Side-chain variation in a minibinder against a Pseudomonadota thioesterase

The target is a thioesterase from Pseudomonadota, or possibly one domain of it, with the sequence: MNLYLRLLITLLRTWFKPAIRIGDSIELDLRVWPNDLDINGHMNNGRYLTILDLALIDYMARAGLLKLALKKGWRPVLGASMLNYRKALKPFARYRLRFTLVCWDERWSYMKFEFLCGETVMAAGQSKGVILSRRGVVPSHDLYQALGHTGAAPDIPDAIRAWQEAERLMTLA

The starting design is a minibinder of 64 residues: GPREDLLAALAALVDWMRANPDYKMFPGHEDEYNPKAFEEHQELFIGAVKALDDFLPADREAAQ

The site combines a largely hydrophobic helical surface of the target, including Tyr4, Trp15, Ile57 and Leu70, with a strand that includes Arg75 to Leu78. The binder lays its second helix along the helical surface, while the loop between its first two helices reaches the strand. All structures and effects on binding described here are computed predictions, and none has been measured. Each trial is compared with the parent sequence, meaning the best design up to that point, and swaps always refer to binder residues.

Trial 1 makes Met17Gln + Phe26Arg + Glu30Pro, and predicted affinity is far lower. In the parent sequence, Met17 rests on target Tyr4, Glu30 on target Leu132, and the loop residue Phe26 among target Asp53, Leu56, Ile57, Met60 and Pro76. The variant cannot be placed reliably. A charge in that mostly nonpolar pocket is a plausible cause, although the three swaps are not separated.

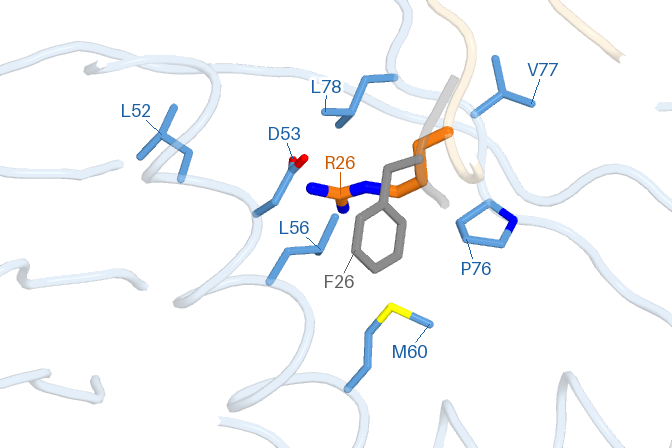
Phe26Arg laid onto the parent pose, with the old side chain gray, the new one orange, and target residues including Asp53, Met60 and Pro76 blue. Each close-up shows one of several predicted models, with close polar atoms joined by dashes; the text goes by what most predictions agree on, which may be fewer bonds.

In trial 2, Pro27Trp + His41Asp + Leu52Phe scores far below the parent sequence. Binder Pro27 originally makes a backbone hydrogen bond with target Leu78, while in the second helix His41 bonds to target Tyr4 and Leu52 lies against target Leu12 and Trp15. Two larger rings may crowd the interface, but there is no dependable pose to confirm this.

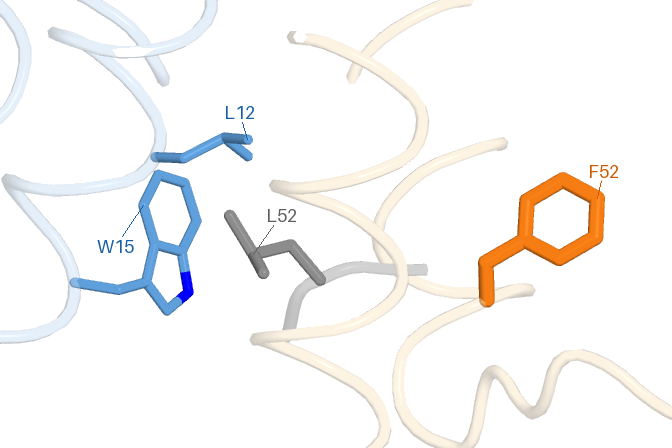
Leu52Phe laid onto the parent pose beside target Leu12 and Trp15.

Trial 3, His41Phe + Gln42Arg + Ile46Leu, lowers predicted affinity. All three positions are in the second helix, where Gln42 bonds to the backbone of target Leu70 and Ile46 leans on that same residue. Phenylalanine cannot reproduce the hydrogen bond from binder His41 to target Tyr4, but the new arrangement is uncertain and no one swap can be blamed.

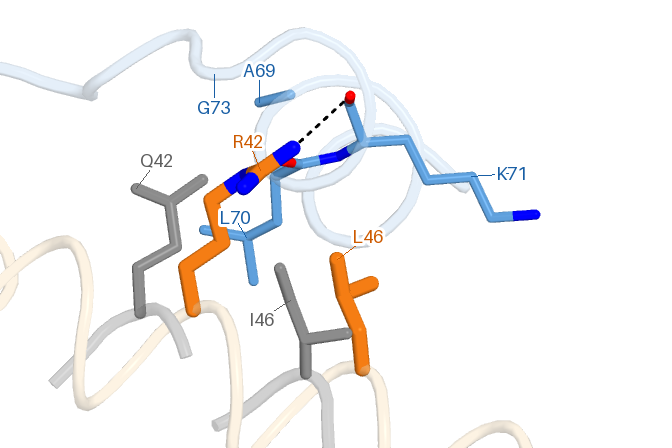
Gln42Arg and Ile46Leu near target Leu70, Lys71 and Gly73.

Trial 4 tests Phe26His alone, which scores far below the parent sequence. Histidine keeps a flat ring but is smaller and more polar, and the binder no longer has a well-defined position. The pocket formed by target Leu56, Ile57, Met60 and Pro76 appears to need a substantial nonpolar group, so aromatic character alone is probably insufficient.

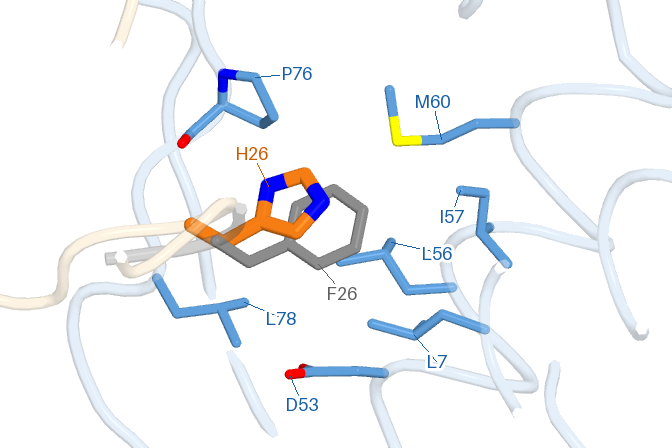
Phe26His laid onto the parent pose among target Leu56, Ile57, Met60 and Pro76.

With Arg18Trp in trial 5, predicted affinity is much lower. Arg18, in the binder's first helix, touches only target Met1, and the variant's contacts cannot be assigned with confidence. So modest an original contact does not explain the size of the loss.

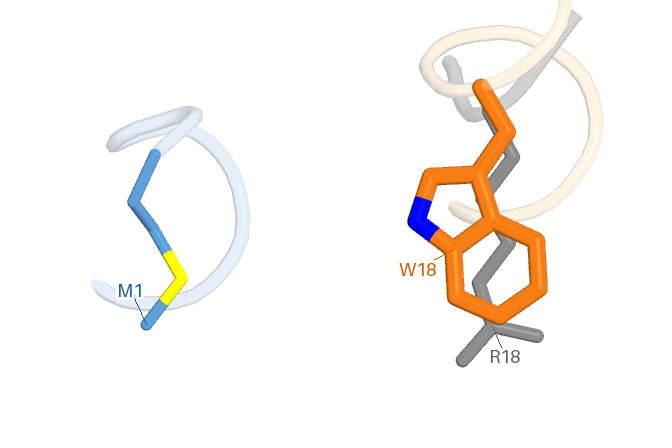
Arg18Trp beside target Met1.

Trial 6 introduces Arg60Lys and scores far below the parent sequence. Arg60 reaches from the binder's third helix to target Trp15, whereas the lysine variant has no trustworthy placement. Because the positive charge is retained, the difference may lie in arginine's flat guanidinium group, which can rest against an indole ring.

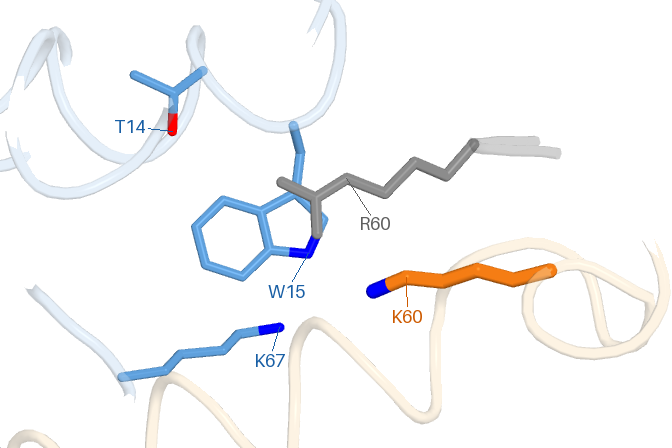
Arg60Lys laid onto the parent pose near target Thr14, Trp15 and Lys67.

At the same position, Arg60Glu in trial 7 gives lower predicted affinity. The arginine contact with target Trp15 is again removed, with no clear pose to replace it. Reversing the charge costs less than keeping it as lysine, which suggests that arginine contributes through something other than charge alone.

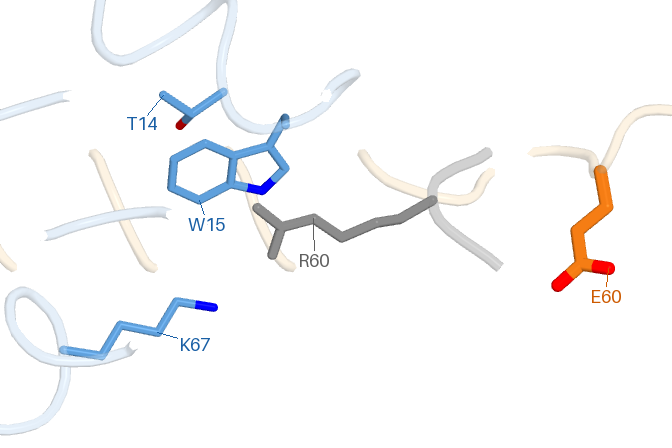
Arg60Glu laid onto the parent pose near target Thr14, Trp15 and Lys67.

Trial 8 makes Asp53Gln, and the variant falls far below the parent sequence. Binder Asp53, in the second helix, forms both a hydrogen bond with target Trp15 and a salt bridge with target Lys67. The new geometry is unresolved, but a neutral amide cannot make that salt bridge, which probably accounts for part of the loss.

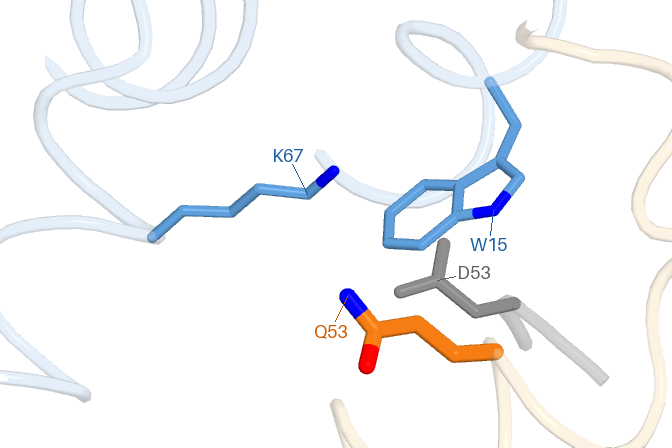
Asp53Gln with target Trp15 and Lys67.

Predicted affinity is lower for Asp53Glu in trial 9. Glutamate keeps the charge that pairs with target Lys67 but carries it one methylene farther out, and the complex remains uncertain. The milder loss relative to glutamine suggests that the charge helps, and that aspartate's shorter reach best suits target Trp15 and Lys67 together.

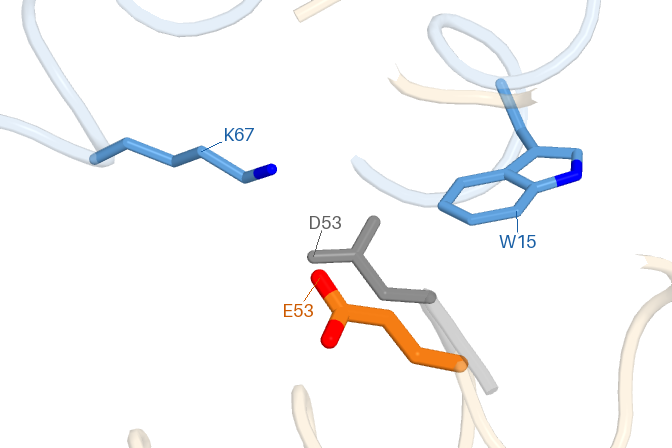
Asp53Glu with target Trp15 and Lys67.

Trial 10 combines Leu10Tyr + His29Tyr + Tyr33Arg and scores far below the parent sequence. Beforehand, Leu10 in the first helix has no consistent target contact, His29 in the loop only grazes target Val77 and Leu78, and Tyr33 lies on target Arg75. No reliable complex emerges. Repulsion between binder Arg33 and target Arg75 is one possible cause, and crowding by either new tyrosine is another.

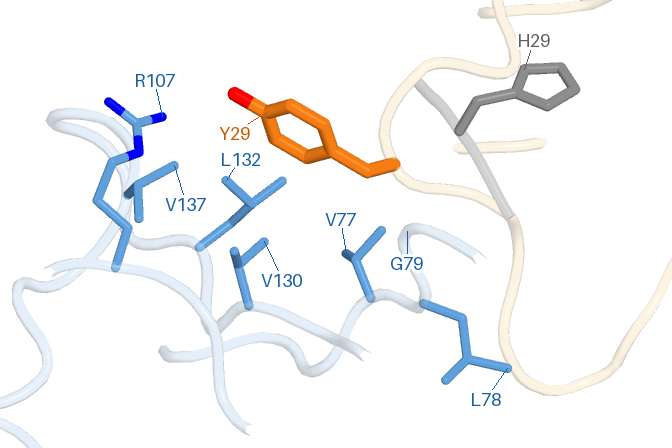
His29Tyr near target Val77, Leu78, Gly79 and Leu132.

In trial 11, Pro27Tyr leaves predicted affinity far lower. The hydrogen bond from binder Pro27 to target Leu78 uses the backbone, so tyrosine could in principle keep it, yet the variant finds no settled position. Proline's ring may hold the loop in the shape that presents its carbonyl to the strand.

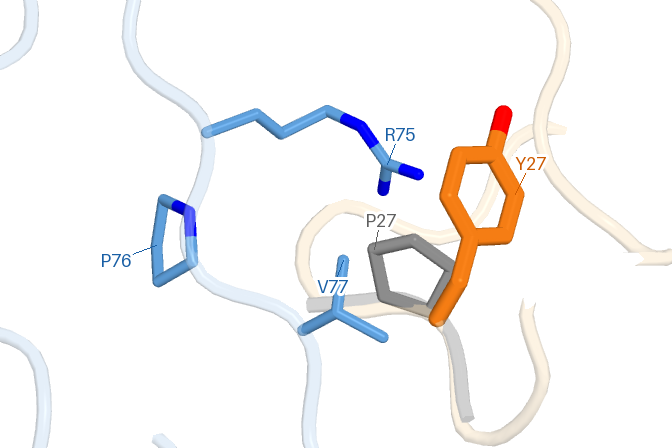
Pro27Tyr beside target Arg75, Pro76 and Val77.

Trial 12, Pro27Gly + Tyr33Phe + Gln42Arg, scores far below the parent sequence. The original residues meet target Leu78, Arg75 and Leu70, respectively, and their replacements cannot be located with confidence. Glycine's flexibility could loosen the loop, consistent with a shaping role for proline, although the other swaps may contribute.

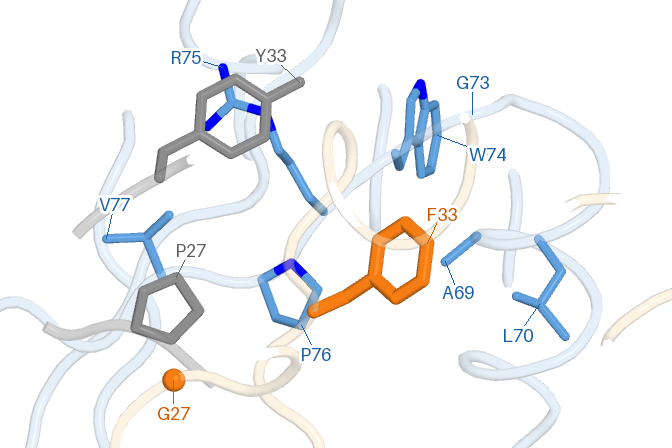
Tyr33Phe and Pro27Gly laid onto the parent pose near target Leu70, Arg75, Pro76 and Val77.

For Glu30Ile in trial 13, predicted affinity is essentially unchanged. Binder Glu30 rests against target Leu132, whereas Ile30 only brushes target Val77 and Leu132. Elsewhere, binder Gln64 gains a hydrogen bond to target Thr14. This loop position seems not to require a charge, but the swap offers no clear advantage and is not carried forward.

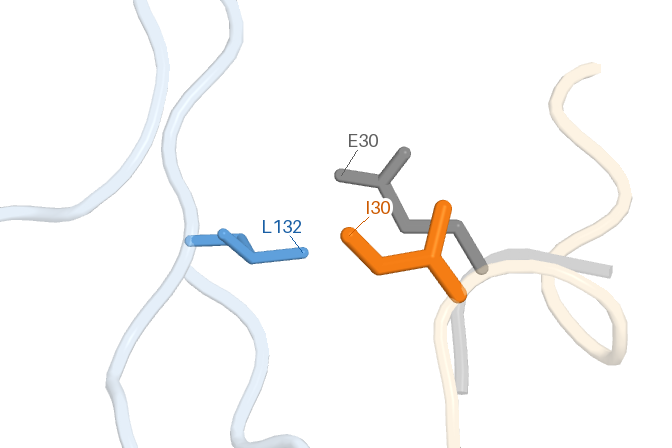
Glu30Ile beside target Leu132.

Trial 14 makes Pro27Phe + Glu30Ser + Val49Tyr, with much lower predicted affinity. Besides altering the loop at target Leu78 and Leu132, it enlarges Val49, which sits in the second helix against target Trp15 and Lys67. The binding mode is unclear. Losing the proline or crowding the valine's space seems a likelier cause than changing position 30, which tolerates isoleucine.

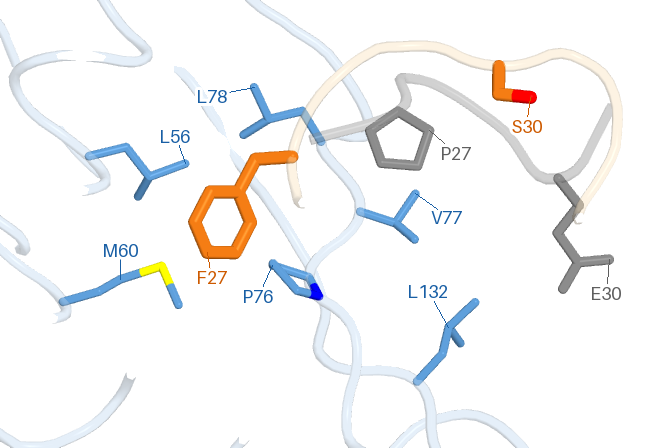
Pro27Phe and Glu30Ser laid onto the parent pose near target Pro76, Leu78 and Leu132.

Trial 15 introduces His29Leu, which scores far above the parent sequence. Where histidine has only marginal contact with target Val77 and Leu78, leucine packs against target Val77 and Gly79, and its backbone forms a hydrogen bond with that of target Leu78. An aliphatic side chain probably settles more readily on this nonpolar stretch, bringing the loop close enough to extend the backbone pairing made by binder Pro27. A side-chain swap can thus improve a main-chain interaction. This variant becomes the parent sequence.

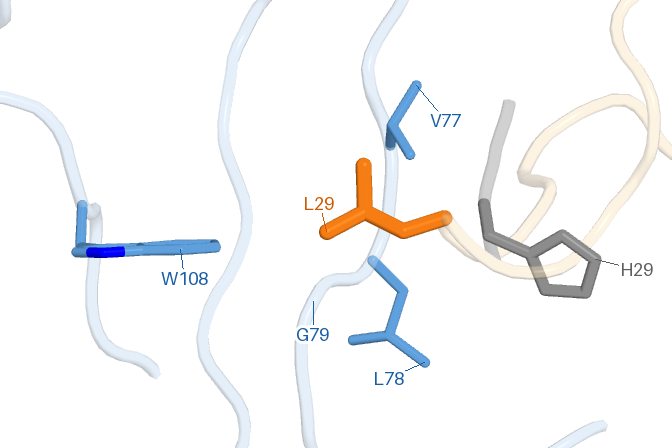
His29Leu with target Val77, Leu78, Gly79 and Trp108.

In trial 16, Phe26Met + Tyr33Ile + Leu52Lys has far lower predicted affinity than the new parent sequence. The swaps remove one ring from the pocket around target Ile57 and another from target Arg75, and put a charge where leucine meets target Leu12 and Trp15. Each could impair packing, and with no credible pose or single swaps their effects remain entangled.

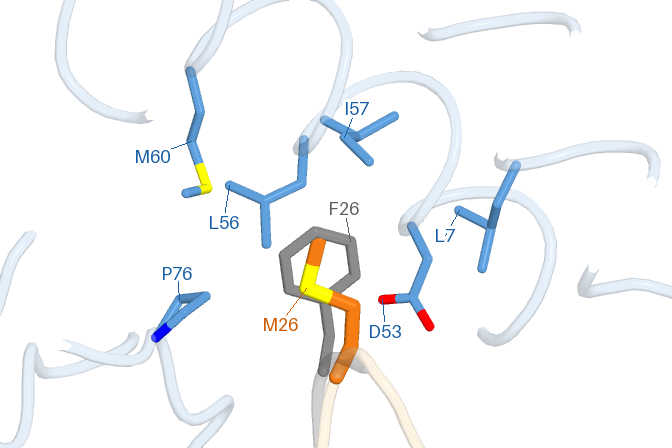
Phe26Met among target Leu56, Ile57, Met60 and Pro76.

Trial 17 tests Phe45Met, and predicted affinity is higher. Phe45, in the second helix, contacts target Leu11, Leu66 and Leu70. Methionine keeps the latter two, while binder Leu10 gains a contact with target Leu12. A flexible nonpolar chain may let the helices settle differently on this leucine-rich surface, though the contacts alone do not establish why it helps. The swap joins His29Leu in the parent sequence.

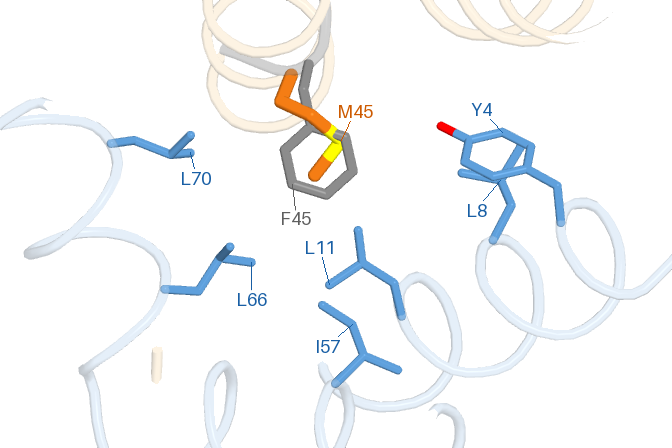
Phe45Met near target Leu11, Leu66 and Leu70.

Trial 18 combines Val14Tyr + Gln42Arg + Leu56Val and scores above the parent sequence. In the first helix, Val14 scarcely reaches target Leu5 and Leu8, whereas tyrosine lies against target Tyr4, Leu5 and Leu8 and hydrogen-bonds to target Asn2. Binder Arg42 keeps glutamine's packing and backbone bond at target Leu70, adding a bond to the backbone of target Lys71 and contact with target Gly73. Binder Val56, like the leucine before it, touches target Trp15 and Phe16.

Nearby, binder Leu13 and Met17 gain contact with target Leu8, and binder Arg18 with target Tyr4, while binder Leu10 leaves target Leu12 and binder His41 loses its bond to target Tyr4. Broader packing by the first helix and arginine's longer reach could both help, but neither is isolated. Gln42Arg also occurs in two lower-scoring combinations, so its own effect is unknown. All three swaps are kept.

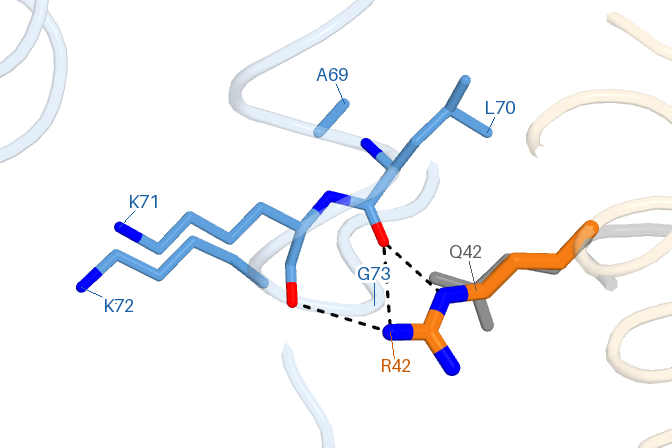
Gln42Arg with target Leu70, Lys71 and Gly73.

The best design overall carries Val14Tyr + His29Leu + Gln42Arg + Phe45Met + Leu56Val, with a confidently modelled interface and far higher predicted affinity than the start. Its sequence is: GPREDLLAALAALYDWMRANPDYKMFPGLEDEYNPKAFEEHRELMIGAVKALDDFVPADREAAQ

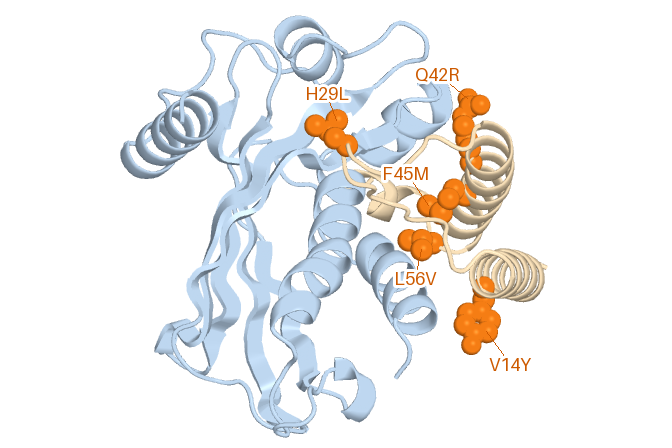
The whole final complex, with the target pale blue, the binder pale orange, and side chains that differ from the start as orange spheres.

The predictions favor a binder whose loop pairs with the target strand at Leu78 while filling the adjacent pocket. On the binder, this means phenylalanine at 26, proline at 27 and leucine at 29, the last giving the only large gain from a single swap. Position 30 appears more permissive. Along the second helix they favor flexible, nonpolar methionine at 45 and the short acid aspartate at 53, with Val49 and Leu52 retained against target Trp15. Tyrosine at binder position 14, arginine at 42 and valine at 56 are supported only as a group.

The changes to avoid, by the same predictions, are a polar side chain at binder position 26, replacement of the proline at 27, and a neutral or longer side chain at 53. The binder's arginines at 18 and 60 are also best retained, since every replacement tried lowers predicted affinity even though their modelled contacts are sparse.